# Reading the interface of a minibinder against urease subunit beta

The target is urease subunit beta from Marinobacter nauticus: MIPGEYQLKDGDIELCAGRERIQLDVGNTGDRPVQIGSHYHFAEANPALDFDRVKVRGYRLDVAAGTAIRFEPGQTRSVTLIPFAGTREIYGFRGEVMGSLDSTN

The starting design is a 94-residue minibinder: GRRFRGSARARRRFLSYARELQRLARSPEARDALERVRRLARDSGRSVREIYQLADDALEAAVMRSYSPRLERAFIRLMRLLQRDFGVNLAAEQ

The site consists mostly of target loops. From binder helix 3, D56 and E60 form salt bridges with target R60, and E60 also reaches target R19. Binder V63 rests against target H39, while binder M64 lies against target F84, R88 and I90. Helix 4 places binder F75 on target H39 and binder M79 on target A65.

Every structure and binding outcome here comes from computational prediction, not measurement. Each design is made from, and compared with, the best one so far, called the incumbent.

## Design 1: L59M/E60D/M64Q

Q: What does L59M/E60D/M64Q, all in helix 3, do to the starting design?

A: Computed binding goes up sharply, and this becomes the incumbent. Binder M59 settles against target H39, which leucine only grazed. The shorter D60 keeps the salt bridge to target R60, loses the one to R19 and hydrogen-bonds to H39. Binder Q64 stays against target F84 and I90, exchanging a backbone hydrogen bond with Y91 for a bond to the backbone of A85. Closer packing and an amide suited to exposed loop backbone may both help, but no substitution is tested alone.

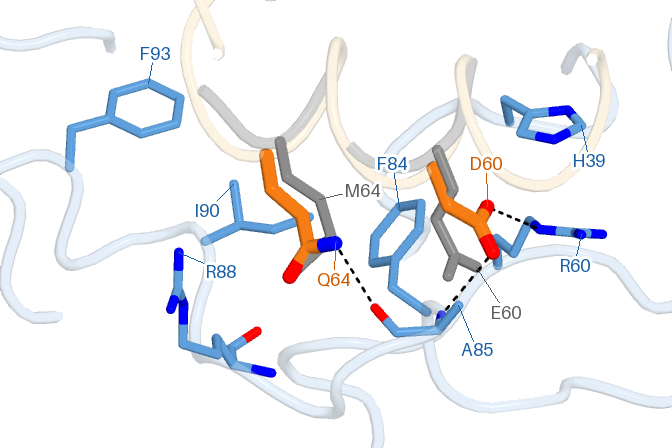
Binder M64Q and E60D near target H39, R60, F84, A85 and I90, with old side chains gray, new ones orange and target residues blue. The close-ups each come from a single predicted structure, whose polar contacts are dashed; the description keeps to bonds found in a majority of the models.

## Design 2: S47P

Q: How does S47P, in a binder loop, affect the complex?

A: It ranks about the same, so the incumbent stays. Proline restricts the backbone, but neither residue holds a contact with the target. New hydrogen bonds from binder Q94 to target D62 and T80 bring no evident benefit.

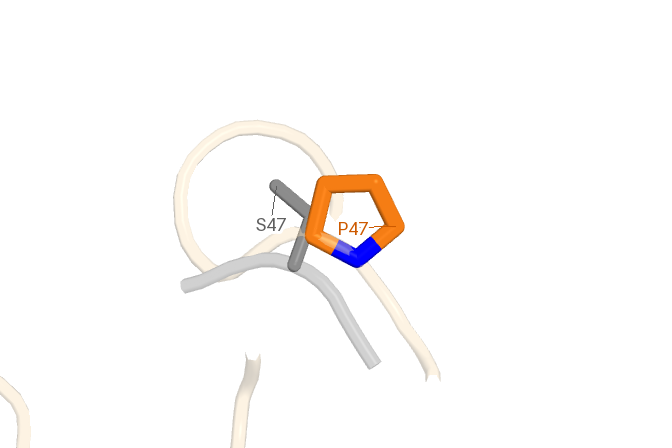
Binder S47P, with no target residue close enough to draw.

## Design 3: M59Q/Q64D/I76H/A92I

Q: What follows from M59Q/Q64D/I76H/A92I, spanning helices 3 and 4 and the tail?

A: The set is predicted to destabilize the complex greatly and is dropped. In the incumbent, M59 meets target H39, Q64 meets target F84 and I90, I76 covers target G66, and A92 grazes target T67. The new design cannot be placed reliably, so its contacts are unknown. Making three packing positions more polar is a plausible cause.

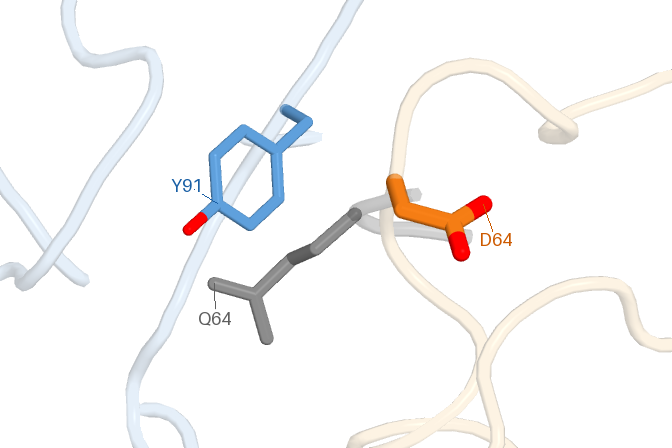
Binder Q64D with target Y91.

## Design 4: D56T/M59T/Q64V/F75S

Q: How does the binder fare with D56T/M59T/Q64V/F75S in helices 3 and 4?

A: It ranks far worse, and the incumbent stands. No dependable binding arrangement emerges. Threonine cannot reproduce the salt bridge from binder D56 to target R60, and valine lacks the amide of Q64. Binder M59 and F75, both against target H39, also shrink. Any of these losses could contribute.

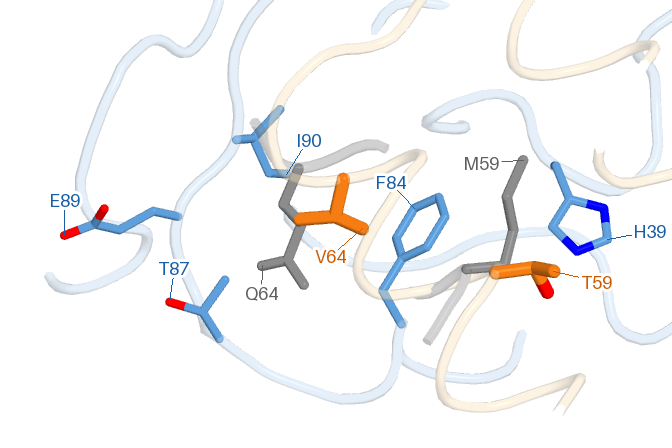
Binder Q64V and M59T with target H39, F84, T87, E89 and I90.

## Design 5: P28G/D32A/Y67W

Q: What happens with P28G/D32A/Y67W, which alters helix 2 and the loop after helix 3?

A: Computed binding is essentially unchanged, and nothing is carried forward. Binder positions 28 and 32 have no lasting target contact before or after. The larger ring of W67 reaches target F93 as well as Y40, but the set shows no net gain.

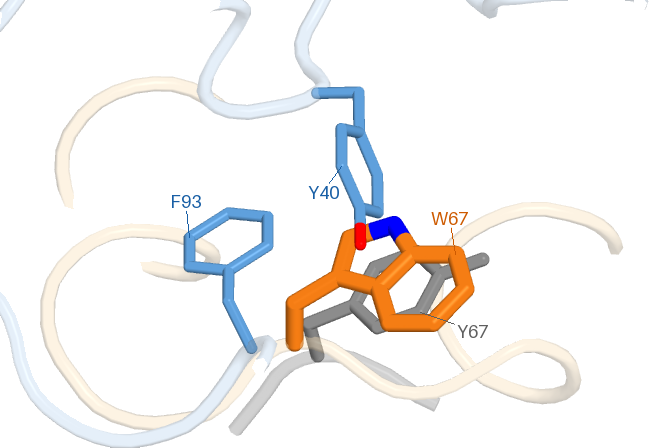
Binder Y67W with target Y40 and F93.

## Design 6: Q64F/I76K/M79D/Q94Y

Q: Where does Q64F/I76K/M79D/Q94Y rank, with two new rings and two new charges?

A: It ranks far worse and is discarded. Binder I76 and M79 had covered the target's A65–G66 stretch, which offers no charged partner for lysine or aspartate. Binder Q64 also loses its amide, and Q94, formerly against target I69, grows. Burying charge may be costly, but the pose is too uncertain to confirm this.

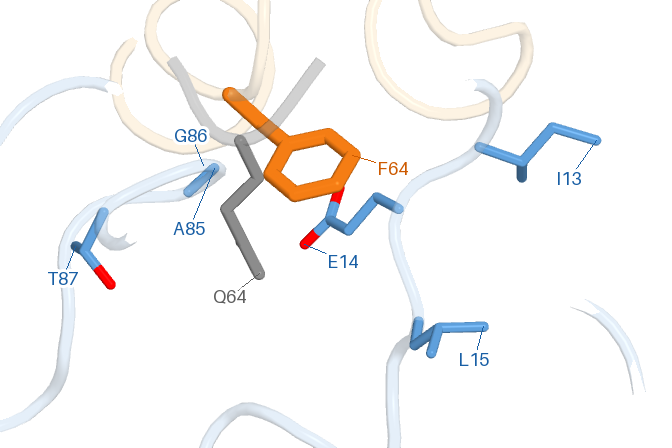
Binder Q64F with target I13, E14, L15, A85, G86 and T87.

## Design 7: S47P/A61R/Y67W/S68T

Q: What is the effect of S47P/A61R/Y67W/S68T, in helix 3 and its flanking loops?

A: It is predicted to stabilize the complex slightly, and all four substitutions enter the incumbent. The pose shifts, and binder R61 brushes target G86, where alanine had no steady contact. Binder W67 lies on target Y40 as tyrosine did, while P47 and T68 have no regular partner. These contacts do not clearly explain the gain.

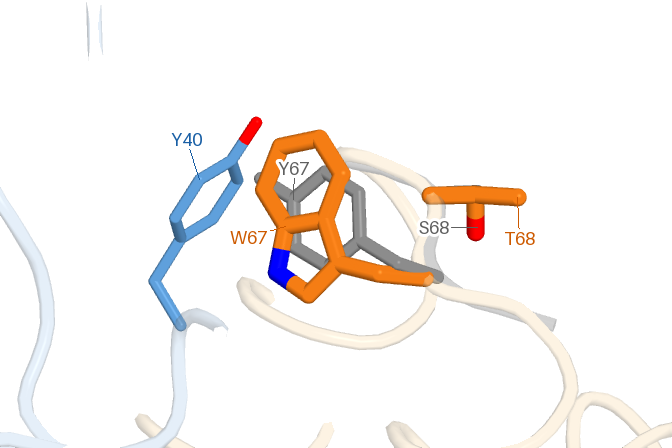
Binder Y67W and S68T with target Y40.

## Design 8: G45D/Y52F/Q53N/Q64M

Q: How does G45D/Y52F/Q53N/Q64M, in and just before helix 3, compare?

A: Computed binding goes down steeply, so the incumbent remains. Binder F52 still touches target A65 but has no hydroxyl to bond with its backbone. In a shifted pose, binder M64 spreads over target F84, G86, E89, I90 and F93 and gains a backbone hydrogen bond with target R94, yet the bond to A85 disappears. Binder D45 and N53 contribute little contact. The lost hydrogen bonds may outweigh the added packing, and binder E29 now sits near the like charge of target E89.

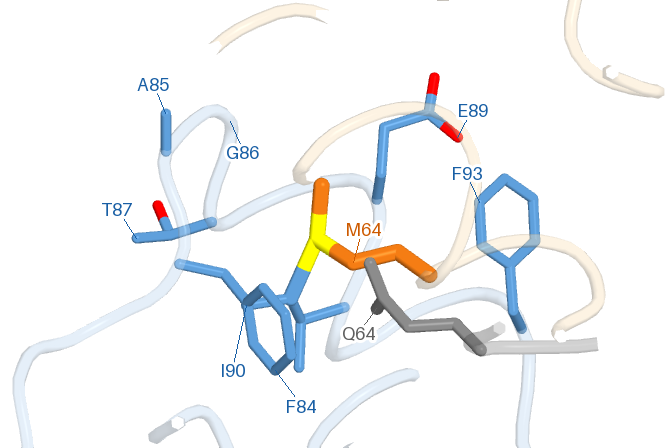
Binder Q64M with target F84, A85, G86, E89, I90 and F93.

## Design 9: Q83V

Q: Does Q83V in helix 4 change the ranking?

A: The ranking barely moves, and the substitution is not kept. Neither side chain engages the target steadily. The pose shifts and binder D60 loses its salt bridge with target R19, which suggests that this bridge alone is not decisive.

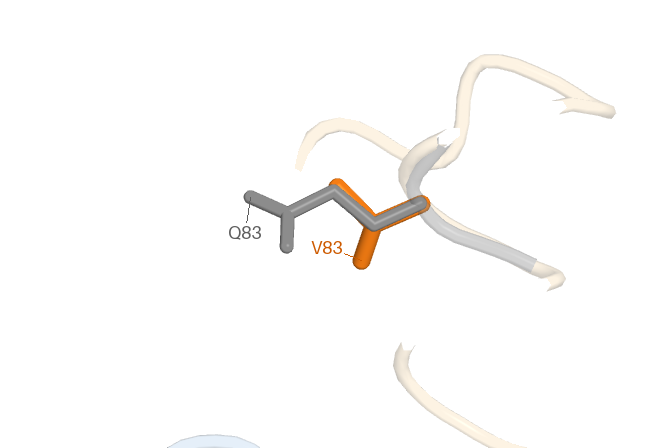
Binder Q83V, with no target residue near enough to show.

## Design 10: D60Q/V63F/Q64Y

Q: What does D60Q/V63F/Q64Y do along one face of helix 3?

A: It is predicted to destabilize the complex severely and is set aside. Neutral Q60 cannot form the salt bridges that D60 made with target R19 and R60. Bulky rings replace binder V63, which fitted against target H39 and F84, and binder Q64, which bonded to target A85. Lost charge pairing and crowding are reasonable guesses, though there is no trustworthy pose to inspect.

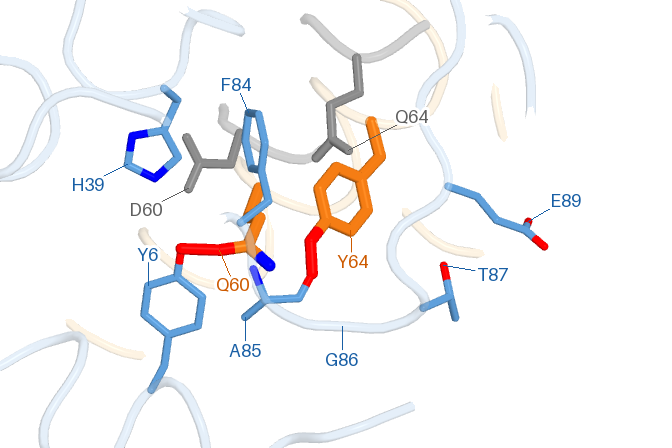
Binder Q64Y and D60Q with target Y6, H39, F84, A85 and E89.

## Design 11: R2H/V63Y/F75L/I76T

Q: How does computed binding respond to R2H/V63Y/F75L/I76T?

A: It goes down a long way, leaving the incumbent in place. In helix 4, F75 had covered target H39, A65 and G66, and I76 had rested on G66. The smaller L75 and T76 only skim this surface. Binder Y63 meets target H39 and Y40 instead of H39 and F84, while position 2 remains uninvolved. As the pose shifts, binder Q64 loses its bond to target A85. Looser central packing seems to outweigh a new salt bridge from binder R49 to target D10.

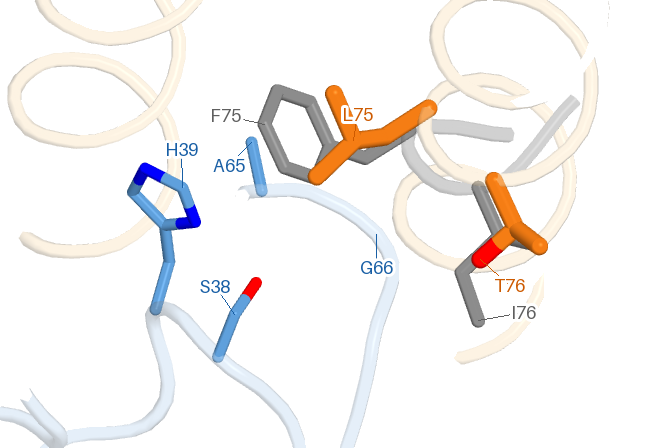
Binder F75L and I76T with target S38, H39, A65 and G66.

## Design 12: R61A

Q: What happens when R61A restores the original alanine in helix 3?

A: The design probably ranks worse, so R61 stays. The light touch on target G86 gives way to alanine against target P3, as the binder shifts to contact the target's N-terminus and D60 loses its bridge to target R19. Arginine may help by influencing the pose, since it makes so little direct contact.

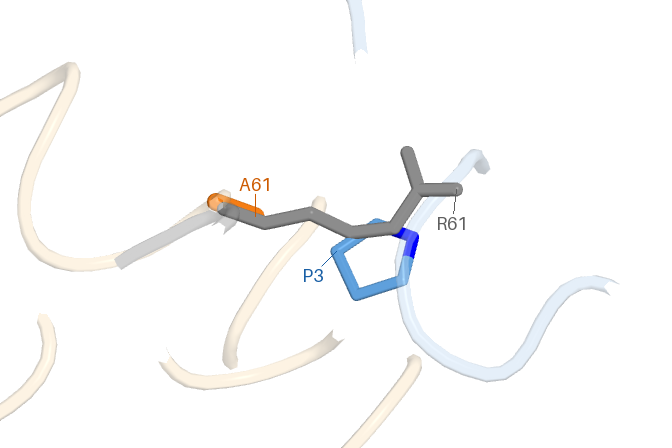
Binder R61A with target P3.

## Design 13: D60E

Q: How does D60E, which lengthens a helix 3 acid by one methylene, fare?

A: Computed binding goes up slightly, giving a new incumbent. In a shifted pose, binder E60 retains the salt bridges to target R19 and R60, the packing against F84 and A85, and the bond to the A85 backbone. It loses the hydrogen bond to target H39. Longer reach may improve the geometry, though the contacts do not establish that. The result also hints that E60D is not the source of the gain in design 1.

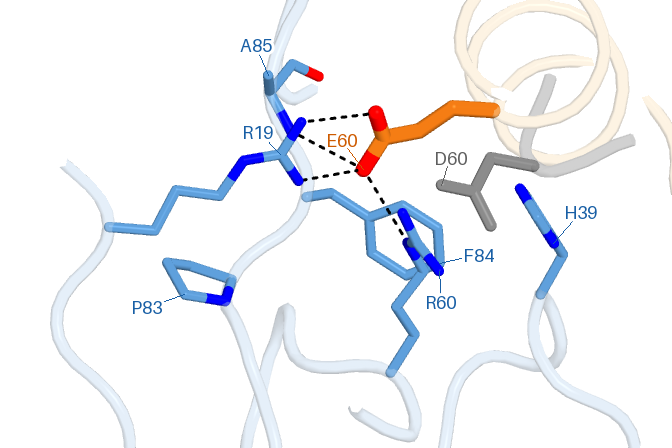
Binder D60E with target R19, H39, R60, F84 and A85.

## Design 14: E29N/R65N/L90D

Q: What comes of E29N/R65N/L90D, in helix 2, helix 3 and the tail?

A: The set is predicted to destabilize the complex and is not adopted. Binder R65 had paired with target E89 and lain against Y91, whereas the short, neutral N65 only grazes Y91. Binder D90 gives up leucine's nonpolar contact with target A64. Either loss could matter, while position 29 has no steady partner in either form.

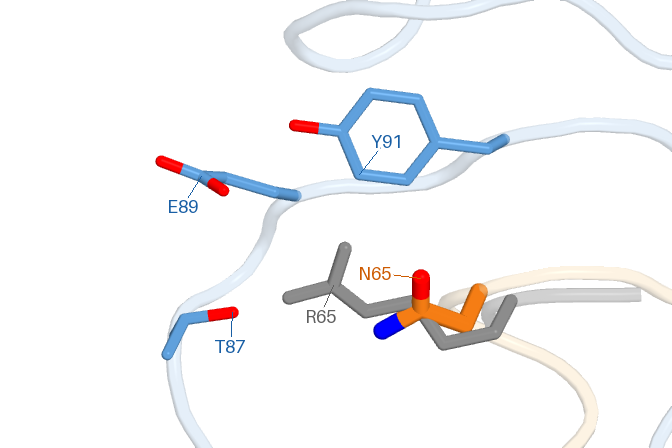
Binder R65N with target T87, E89 and Y91.

## Design 15: I76V

Q: What does removing one carbon from helix 4 with I76V do?

A: Computed binding stays about level, and the incumbent keeps I76. Valine still rests on target G66, although the pose shifts. This position appears to accept either branched nonpolar side chain.

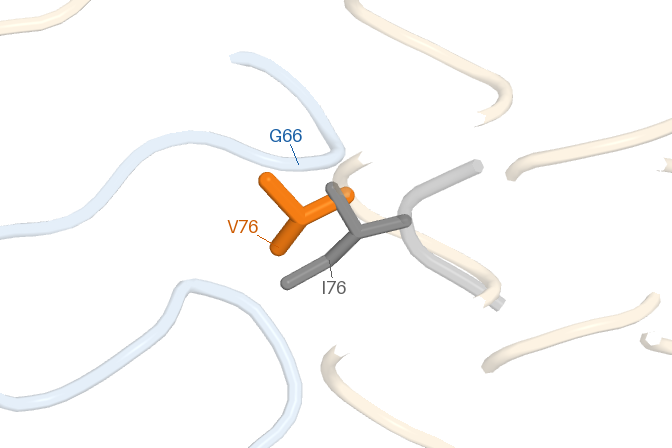
Binder I76V with target G66.

## Design 16: Q94Y

Q: How does Q94Y at the binder's C-terminus rank?

A: It ranks about the same and is not carried forward. Glutamine has no steady contact in this incumbent, whereas tyrosine lies against target V63, T67, A68 and I69 and hydrogen-bonds with target A64, T67 and R77. The contacts do not explain the flat result, and they show that a larger interface need not rank better.

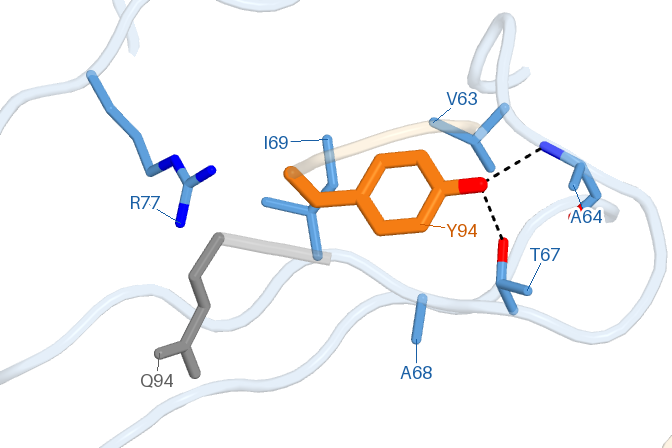
Binder Q94Y with target V63, A64, T67, A68, I69 and R77.

## The final design: S47P/L59M/A61R/M64Q/Y67W/S68T

Design 13 is the best overall. It ranks far better than the start, has a confidently predicted interface, and carries the original glutamate at position 60.

Its sequence is: GRRFRGSARARRRFLSYARELQRLARSPEARDALERVRRLARDSGRPVREIYQLADDAMERAVQRSWTPRLERAFIRLMRLLQRDFGVNLAAEQ

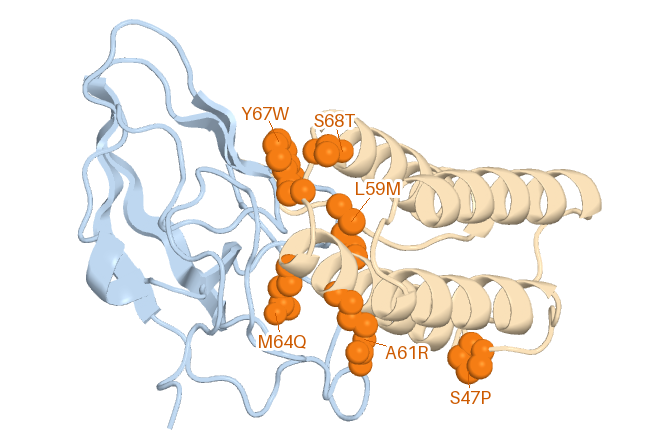
The whole final complex, with the target pale blue, the binder pale orange and side chains that differ from the start as orange spheres.

## What this target wants from a binder

The predictions favor a helix that presents acids to the target's arginines. Binder D56 pairs with target R60, and position 60 reaches target R19 and R60, with glutamate slightly ahead of aspartate. On either side, binder R49 and R65 pair with target D12 and E89.

They also favor polar groups that meet exposed target backbone: binder Y52 bonds to target A65, and binder Q64 to target A85 and R88. Every design that replaces Q64 ranks far worse, although each carries other substitutions too.

Nonpolar side chains complete the modelled interface. Binder M59, V63 and F75 surround target H39, while binder I76, M79 and L90 cover target A64 through G66. Valine serves about as well at binder position 76, and either tyrosine or tryptophan at 67 can meet target Y40. Binder R61 is probably worth keeping.

Judging from combined substitutions, the predictions disfavor neutralizing the binder's acids at 56 and 60, placing aromatic rings at 63 or 64, shrinking F75, and putting charges against the target's A64–G66 stretch. Extra contacts from the binder's last residue bring no clear predicted gain.